Side-chain preferences of a minibinder against Tlp

The helical site on Tlp, a small, acid-soluble spore protein from Geobacillus thermodenitrificans, posed a problem of mixed chemistry. Its few valines and isoleucines lay among glutamates, glutamines and basic residues, so a binder had to cover nonpolar surface while accommodating groups that are costly to remove from water.

Target sequence: MPRPKPDDRSDNVEKLQDMVQNTIENIEKAEETMQFASPEERERIREKNRRREEAIAAMRAEIKDEAAAREHGYQ

Starting 86-residue minibinder: SRKKVLKMIDKIDFKKLTEEEAEEIAKEVAKEIVKGKSINEAYEILREAKKKIAKESKKKKLSPEQVLVTIDLLMHLLQYVRKAYQ

Structure prediction before any mutation:
Amino acid sequence: MPRPKPDDRSDNVEKLQDMVQNTIENIEKAEETMQFASPEERERIREKNRRREEAIAAMRAEIKDEAAAREHGYQ
Amino acid sequence: SRKKVLKMIDKIDFKKLTEEEAEEIAKEVAKEIVKGKSINEAYEILREAKKKIAKESKKKKLSPEQVLVTIDLLMHLLQYVRKAYQ
Repeated sequence: MPRPKPDDRSDNVEKLQDMVQNTIENIEKAEETMQFASPEERERIREKNRRREEAIAAMRAEIKDEAAAREHGYQ
Repeated sequence: SRKKVLKMIDKIDFKKLTEEEAEEIAKEVAKEIVKGKSINEAYEILREAKKKIAKESKKKKLSPEQVLVTIDLLMHLLQYVRKAYQ
């Protein structure tokens, strides 16, 4: 689990929020296409979206690490 | 119902939003999104709702903790809408 360094800024958190929202949009677009997909293609889409959700969880963890670092890294 | 969804998002105080409120608000907004709508219509409204959440939350200069709760809101919205259509 990577930890953000202390020199990371609030713009890094905003970038992570943007990345999460972009990833959600990709999930949405993929799920819209499932209605036209074969059963095999639907399963491939679901697997890709599972990986997208894992990426979102990782980005949330990075923001959580940044929150903790700011709260505990101050003197 | 699109109009109502956007109005519900307008009422969110992103600086004071809690994890519990984020889940409850997401559930209520998702119910309004999916009510009487096809999956295509619901995801179009969800996209608009997500854009408005991004716009309003960025105006507030949120802390990392507040951004996490905002992301919780977004994820709960997706999950509740998805659940309605399986």

Each candidate was made from, and compared with, the best design so far, called the baseline. All structures were modelled, and their effects on binding were computed rather than measured.

With arginine in place of Ala54, in the binder's third helix, predicted binding was essentially flat. Alanine had only grazed target Gln21, whereas arginine lay against it, formed a salt bridge with Asp18 and hydrogen-bonded to Asn22. Losses elsewhere, including binder Asn40's hydrogen bond to target Gln35, may have offset these gains. The baseline stood.

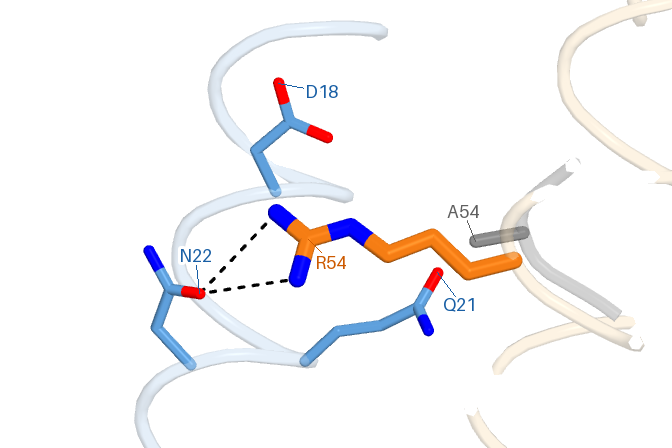
Arginine (orange, new) in place of Ala54 (gray, old), with target Asp18, Gln21 and Asn22 in blue. Only one of the repeated predictions is pictured each time, with dashes for its possible hydrogen bonds; the description keeps to bonds found in a majority of the models.

Glutamates in place of Leu74 and Met75, in the fourth helix, were predicted to make little difference and were not kept. Glu74 hydrogen-bonded to target Gln21 and Glu75 paired with target Arg60, but these positions gave up packing against Ile24 and Ile56, apparently an even trade.

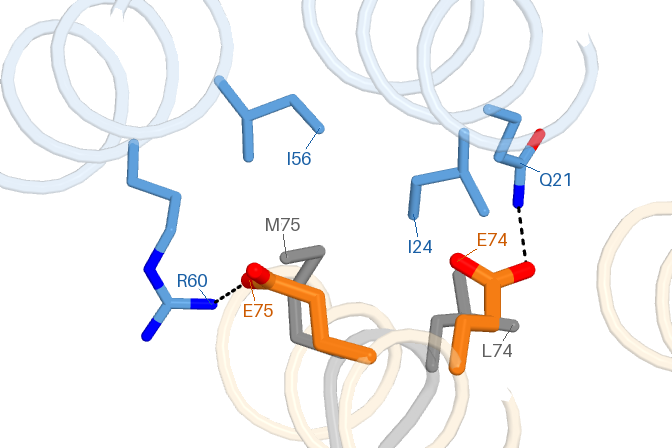
Glutamates in place of Leu74 and Met75, with target Gln21, Ile24, Ile56 and Arg60.

The variant with arginine in place of Ala54 and glutamate in place of Leu74 slightly enhanced computed affinity and became the baseline. Arg54 rested against target Gln21, while Glu74 exchanged leucine's contact with target Ile24 for a hydrogen bond to that same glutamine. Fuller engagement of Gln21 may have helped, although neither replacement could be credited alone.

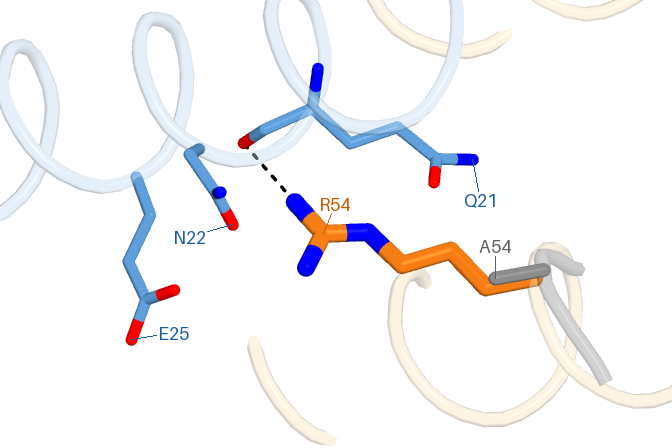
Arginine in place of Ala54, with target Gln21, Asn22 and Glu25.

The binder was next given tryptophan in place of Tyr43, in the third helix. Its modelled grip probably loosened, and tyrosine stayed. Both rings lay against target Glu28, Glu31 and Glu32, but tryptophan lacked the hydrogen bond to Glu31. Its bulk may also have disturbed binder Arg47, which lost its salt bridge to Glu32.

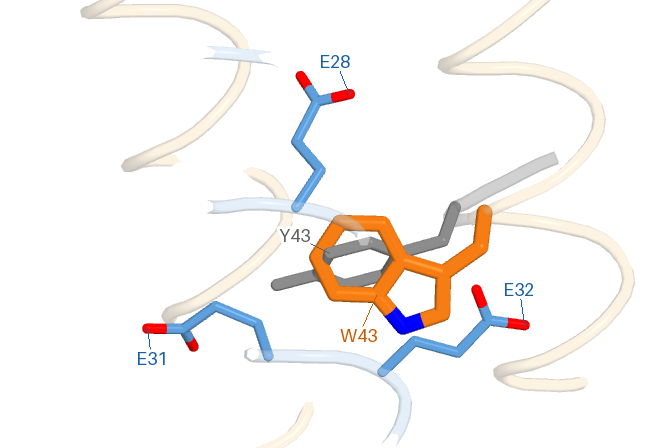
Tryptophan in place of Tyr43, with target Glu28, Glu31 and Glu32.

Leucine in place of Ile71, with glutamate in place of Met75, was predicted to be detrimental and was discarded. Leucine kept contact with target Val20 but shifted from Arg60 to Gln21. Glu75 bridged to target Arg60, lost Ile56 and remained against Ile24, where nonpolar surroundings may have penalized its charge.

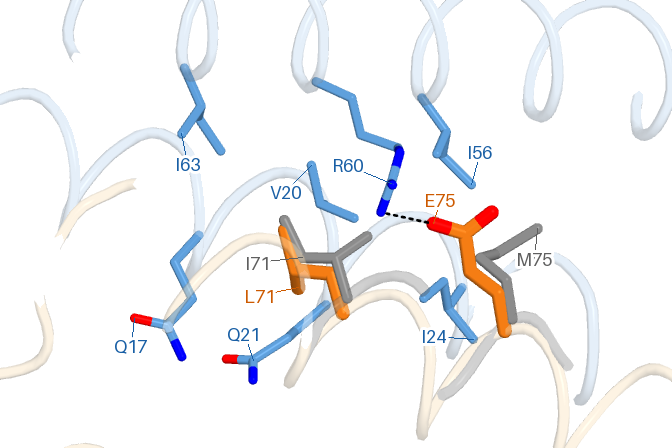
Leucine and glutamate in place of Ile71 and Met75, with target Val20, Gln21, Ile24, Ile56 and Arg60.

For leucines in place of Lys50 and Ile71, predicted binding went up, and both entered the baseline. Lys50 had formed a salt bridge with target Glu28, whereas Leu50 only brushed Ile24 and Glu28. Leu71 left target Arg60 and spread across Gln17, Val20 and Gln21. Better fit at 71, or relief from partly burying a lysine, could have outweighed the lost ion pair.

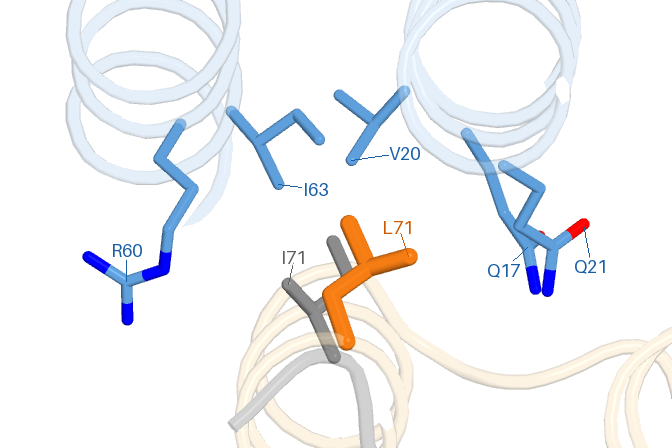
Leucine in place of Ile71, with target Gln17, Val20, Gln21 and Arg60.

Tyrosine in place of Leu50, with histidine in place of Arg82, made predicted binding weaker, and neither was retained. Tyrosine sat more fully against target Ile24 and Glu28. Histidine, in the fourth helix, hydrogen-bonded to target Glu31 but lost arginine's salt bridges to Glu31 and Glu53. The larger ring at 50 or the lost ion pairs could have been responsible, and the contacts did not settle which.

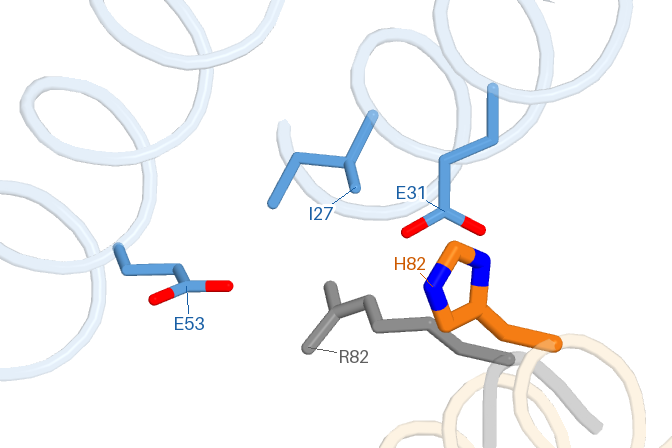
Histidine in place of Arg82, with target Ile27, Glu31 and Glu53.

The variant with proline in place of Asn40 and aspartate in place of Met75 greatly reduced computed affinity and was dropped. Proline preserved contact with target Phe36, but aspartate scarcely reached target Ile24 and lost Ile56. Charge beside these nonpolar residues may have been costly, though proline could also have strained the third helix.

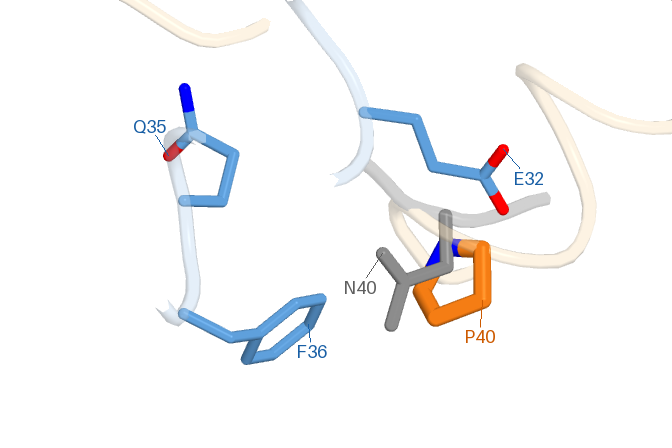
Proline in place of Asn40, with target Glu32, Gln35 and Phe36.

The binder was then altered by lysine in place of Glu44 and glutamate in place of Lys51. Its predicted grip was much as before, so the baseline held. Lys44 removed a like-charge approach to target Glu32, while Glu51 created one with target Glu25.

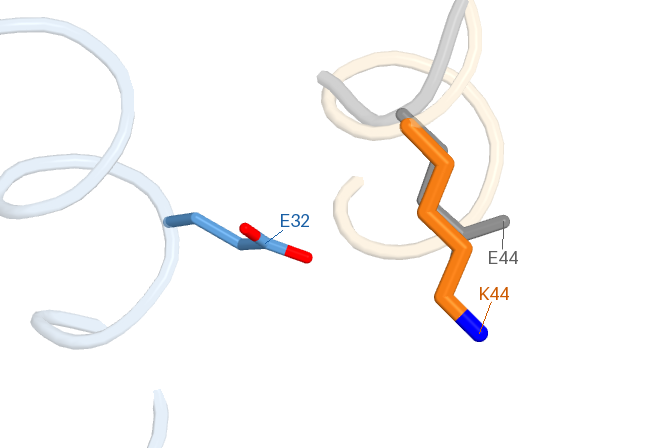
Lysine in place of Glu44, with target Glu32.

Applied alone, glutamate in place of Lys51 was predicted to be neutral and was not adopted. It again put an acid near target Glu25, which lysine had hardly touched. This suggested that neither of the preceding charge reversals mattered much, perhaps because water screened them.

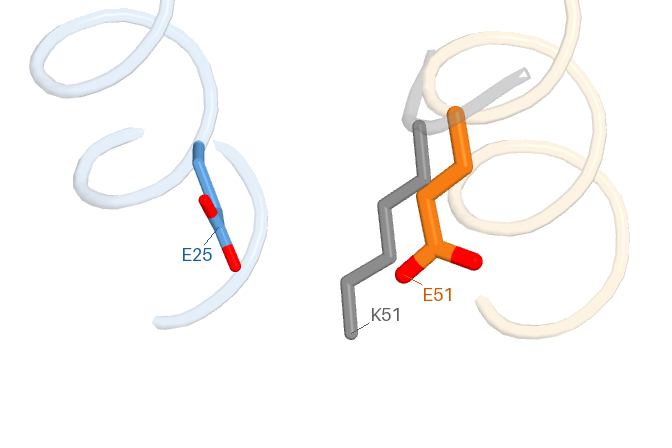
Glutamate in place of Lys51, with target Glu25.

With serine in place of Lys61, computed binding was flat and the baseline unchanged. Neither side chain made lasting contact with the target from this loop position.

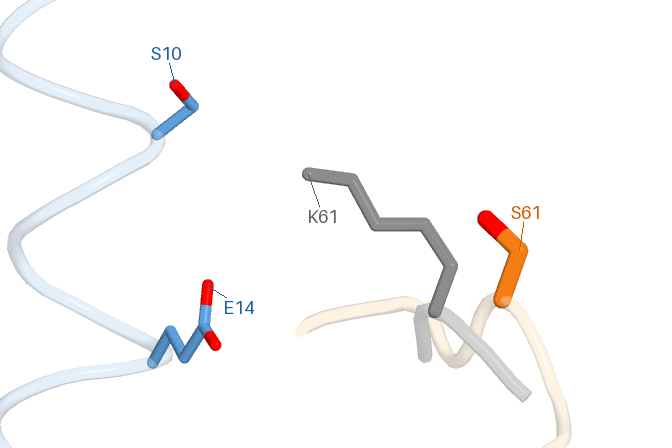
Serine in place of Lys61, with target Ser10 and Glu14.

Histidine in place of Tyr43 was predicted to make binding stronger and was carried forward. The smaller ring stayed against target Glu31 and Glu32 but hydrogen-bonded to Glu28 instead of Glu31, and binder Lys51 gained a salt bridge with target Glu25. Together with the tryptophan result, this suggested that the acidic cluster suited a compact hydrogen-bond donor.

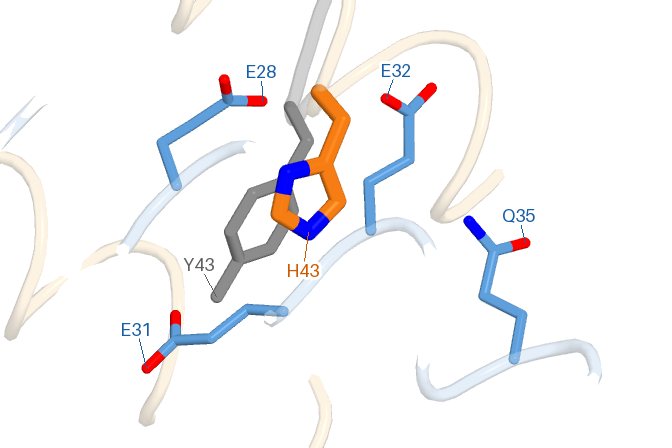
Histidine in place of Tyr43, with target Glu28, Glu31 and Glu32.

In the modelled complex, glutamate in place of Pro64 was an affinity-neutral change and was set aside. It retained proline's contacts with target Val13, Ala67 and Arg70 and added a salt bridge to Arg70. Binder Asn40 and Ser57 lost hydrogen bonds, possibly cancelling that gain.

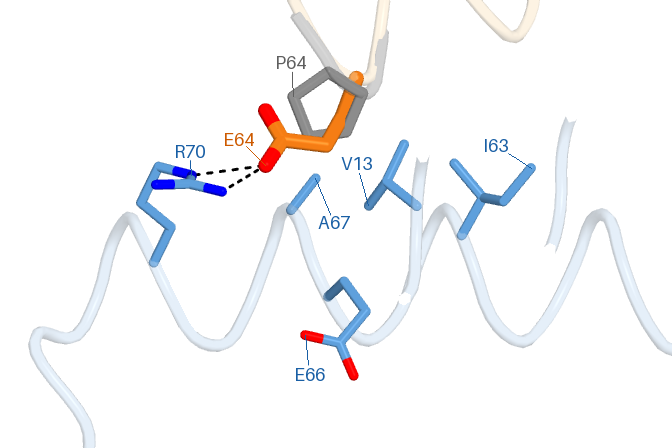
Glutamate in place of Pro64, with target Val13, Ala67 and Arg70.

When the binder received phenylalanine in place of Val67, its predicted grip loosened slightly, so valine remained. The ring kept target Gln17 and reached Gln21 and Ile63 but abandoned Val13. Binder Ser57 lost its hydrogen bond to Gln17, perhaps through crowding.

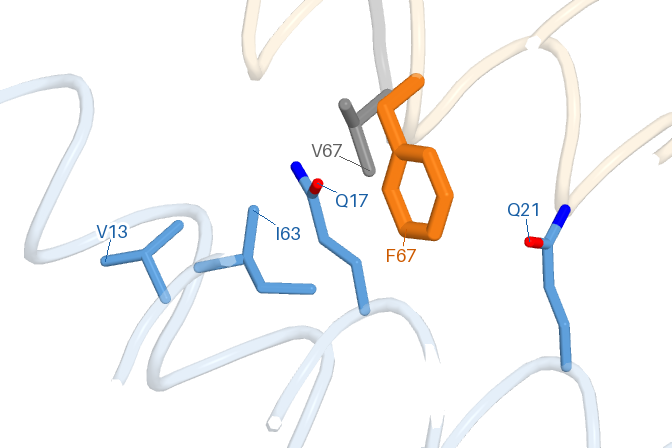
Phenylalanine in place of Val67, with target Val13, Gln17, Gln21 and Ile63.

Glutamate in place of Lys51, with valine in place of Arg54, was predicted to be slightly detrimental and was not kept. Both positions lost salt bridges to target Glu25. Valine still touched target Gln21 but could not reproduce arginine's polar bonds to Asp18 and Asn22, implying a modest role for this network.

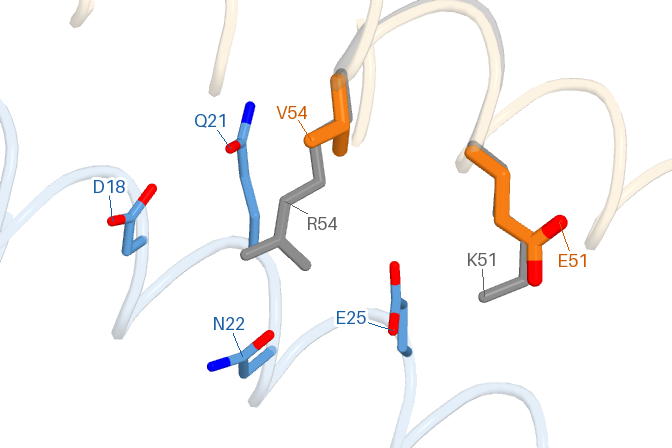
Glutamate and valine in place of Lys51 and Arg54, with target Asp18, Gln21, Asn22 and Glu25.

For lysine in place of Leu50 and leucine in place of Glu74, which restored the starting residues, predicted binding went down and the baseline stood. Leu50 had by now settled against target Ile24 and Glu28. Lysine bridged to Glu25 and Glu28, but binder Lys51 and Arg54 lost their bridges to Glu25, suggesting competition. Leu74 also forfeited the hydrogen bond to target Gln21, so either replacement could have been responsible.

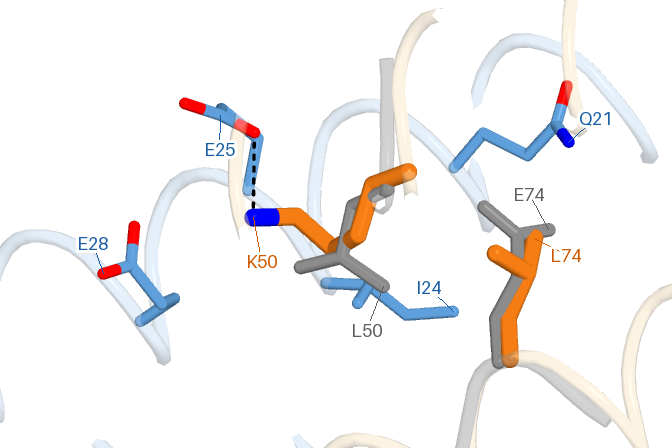
Lysine and leucine in place of Leu50 and Glu74, with target Gln21, Ile24, Glu25 and Glu28.

Isoleucine in place of Leu68, with glutamate in place of Arg82, left predicted binding about the same, and neither was adopted. Isoleucine matched leucine's contacts with target Arg60, Ile63 and Lys64. Glu82 lost both of arginine's salt bridges and put a like charge near target Glu31. A new bridge from binder Glu19 to target Arg60 may have compensated, or the ion pairs at 82 may have been worth little.

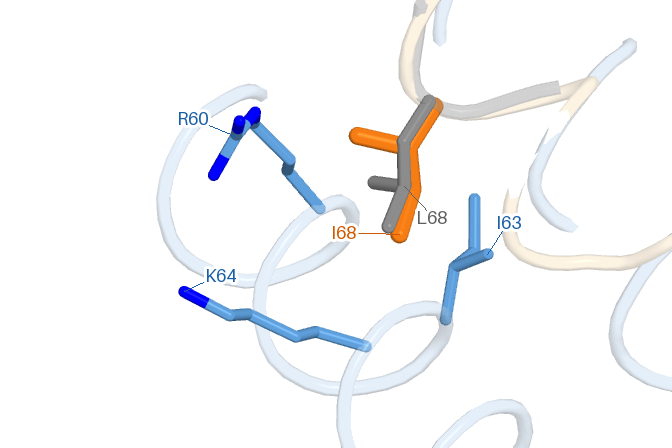
Isoleucine in place of Leu68, with target Arg60, Ile63 and Lys64.

The best design thus carried His43, Leu50, Arg54, Leu71 and Glu74. It was predicted to bind far better than the starting minibinder, through a confidently modelled interface.

Final sequence: SRKKVLKMIDKIDFKKLTEEEAEEIAKEVAKEIVKGKSINEAHEILREALKKIRKESKKKKLSPEQVLVTLDLEMHLLQYVRKAYQ

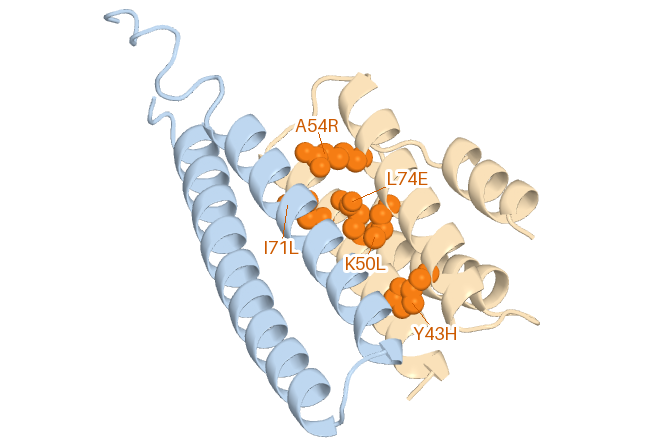
The final complex, with the target pale blue, the binder pale orange and the replaced side chains as orange spheres.

The predictions favored an aliphatic centre on the binder's third and fourth helices, with Leu50 and Met75 over target Ile24, Leu71 over target Val20, a small Val67 against target Val13, and leucine or isoleucine at 68 against target Ile63. Around it they favored polar partners: a compact donor, His43, for target Glu28, a hydrogen-bonding Glu74 for target Gln21 and, more modestly, basic Lys51 and Arg54 for target Glu25 and Asp18. Among the retained replacements, only His43 showed a predicted benefit on its own.

The predictions leaned against larger rings at binder positions 43 and 67. They also disfavored combinations that put lysine or tyrosine at 50, and no candidate with an acid at 75 improved, the one pairing Asp75 with Pro40 faring worst. Binder positions 44, 61 and 64 appeared tolerant of the replacements tried, and an added salt bridge did not by itself ensure stronger predicted binding.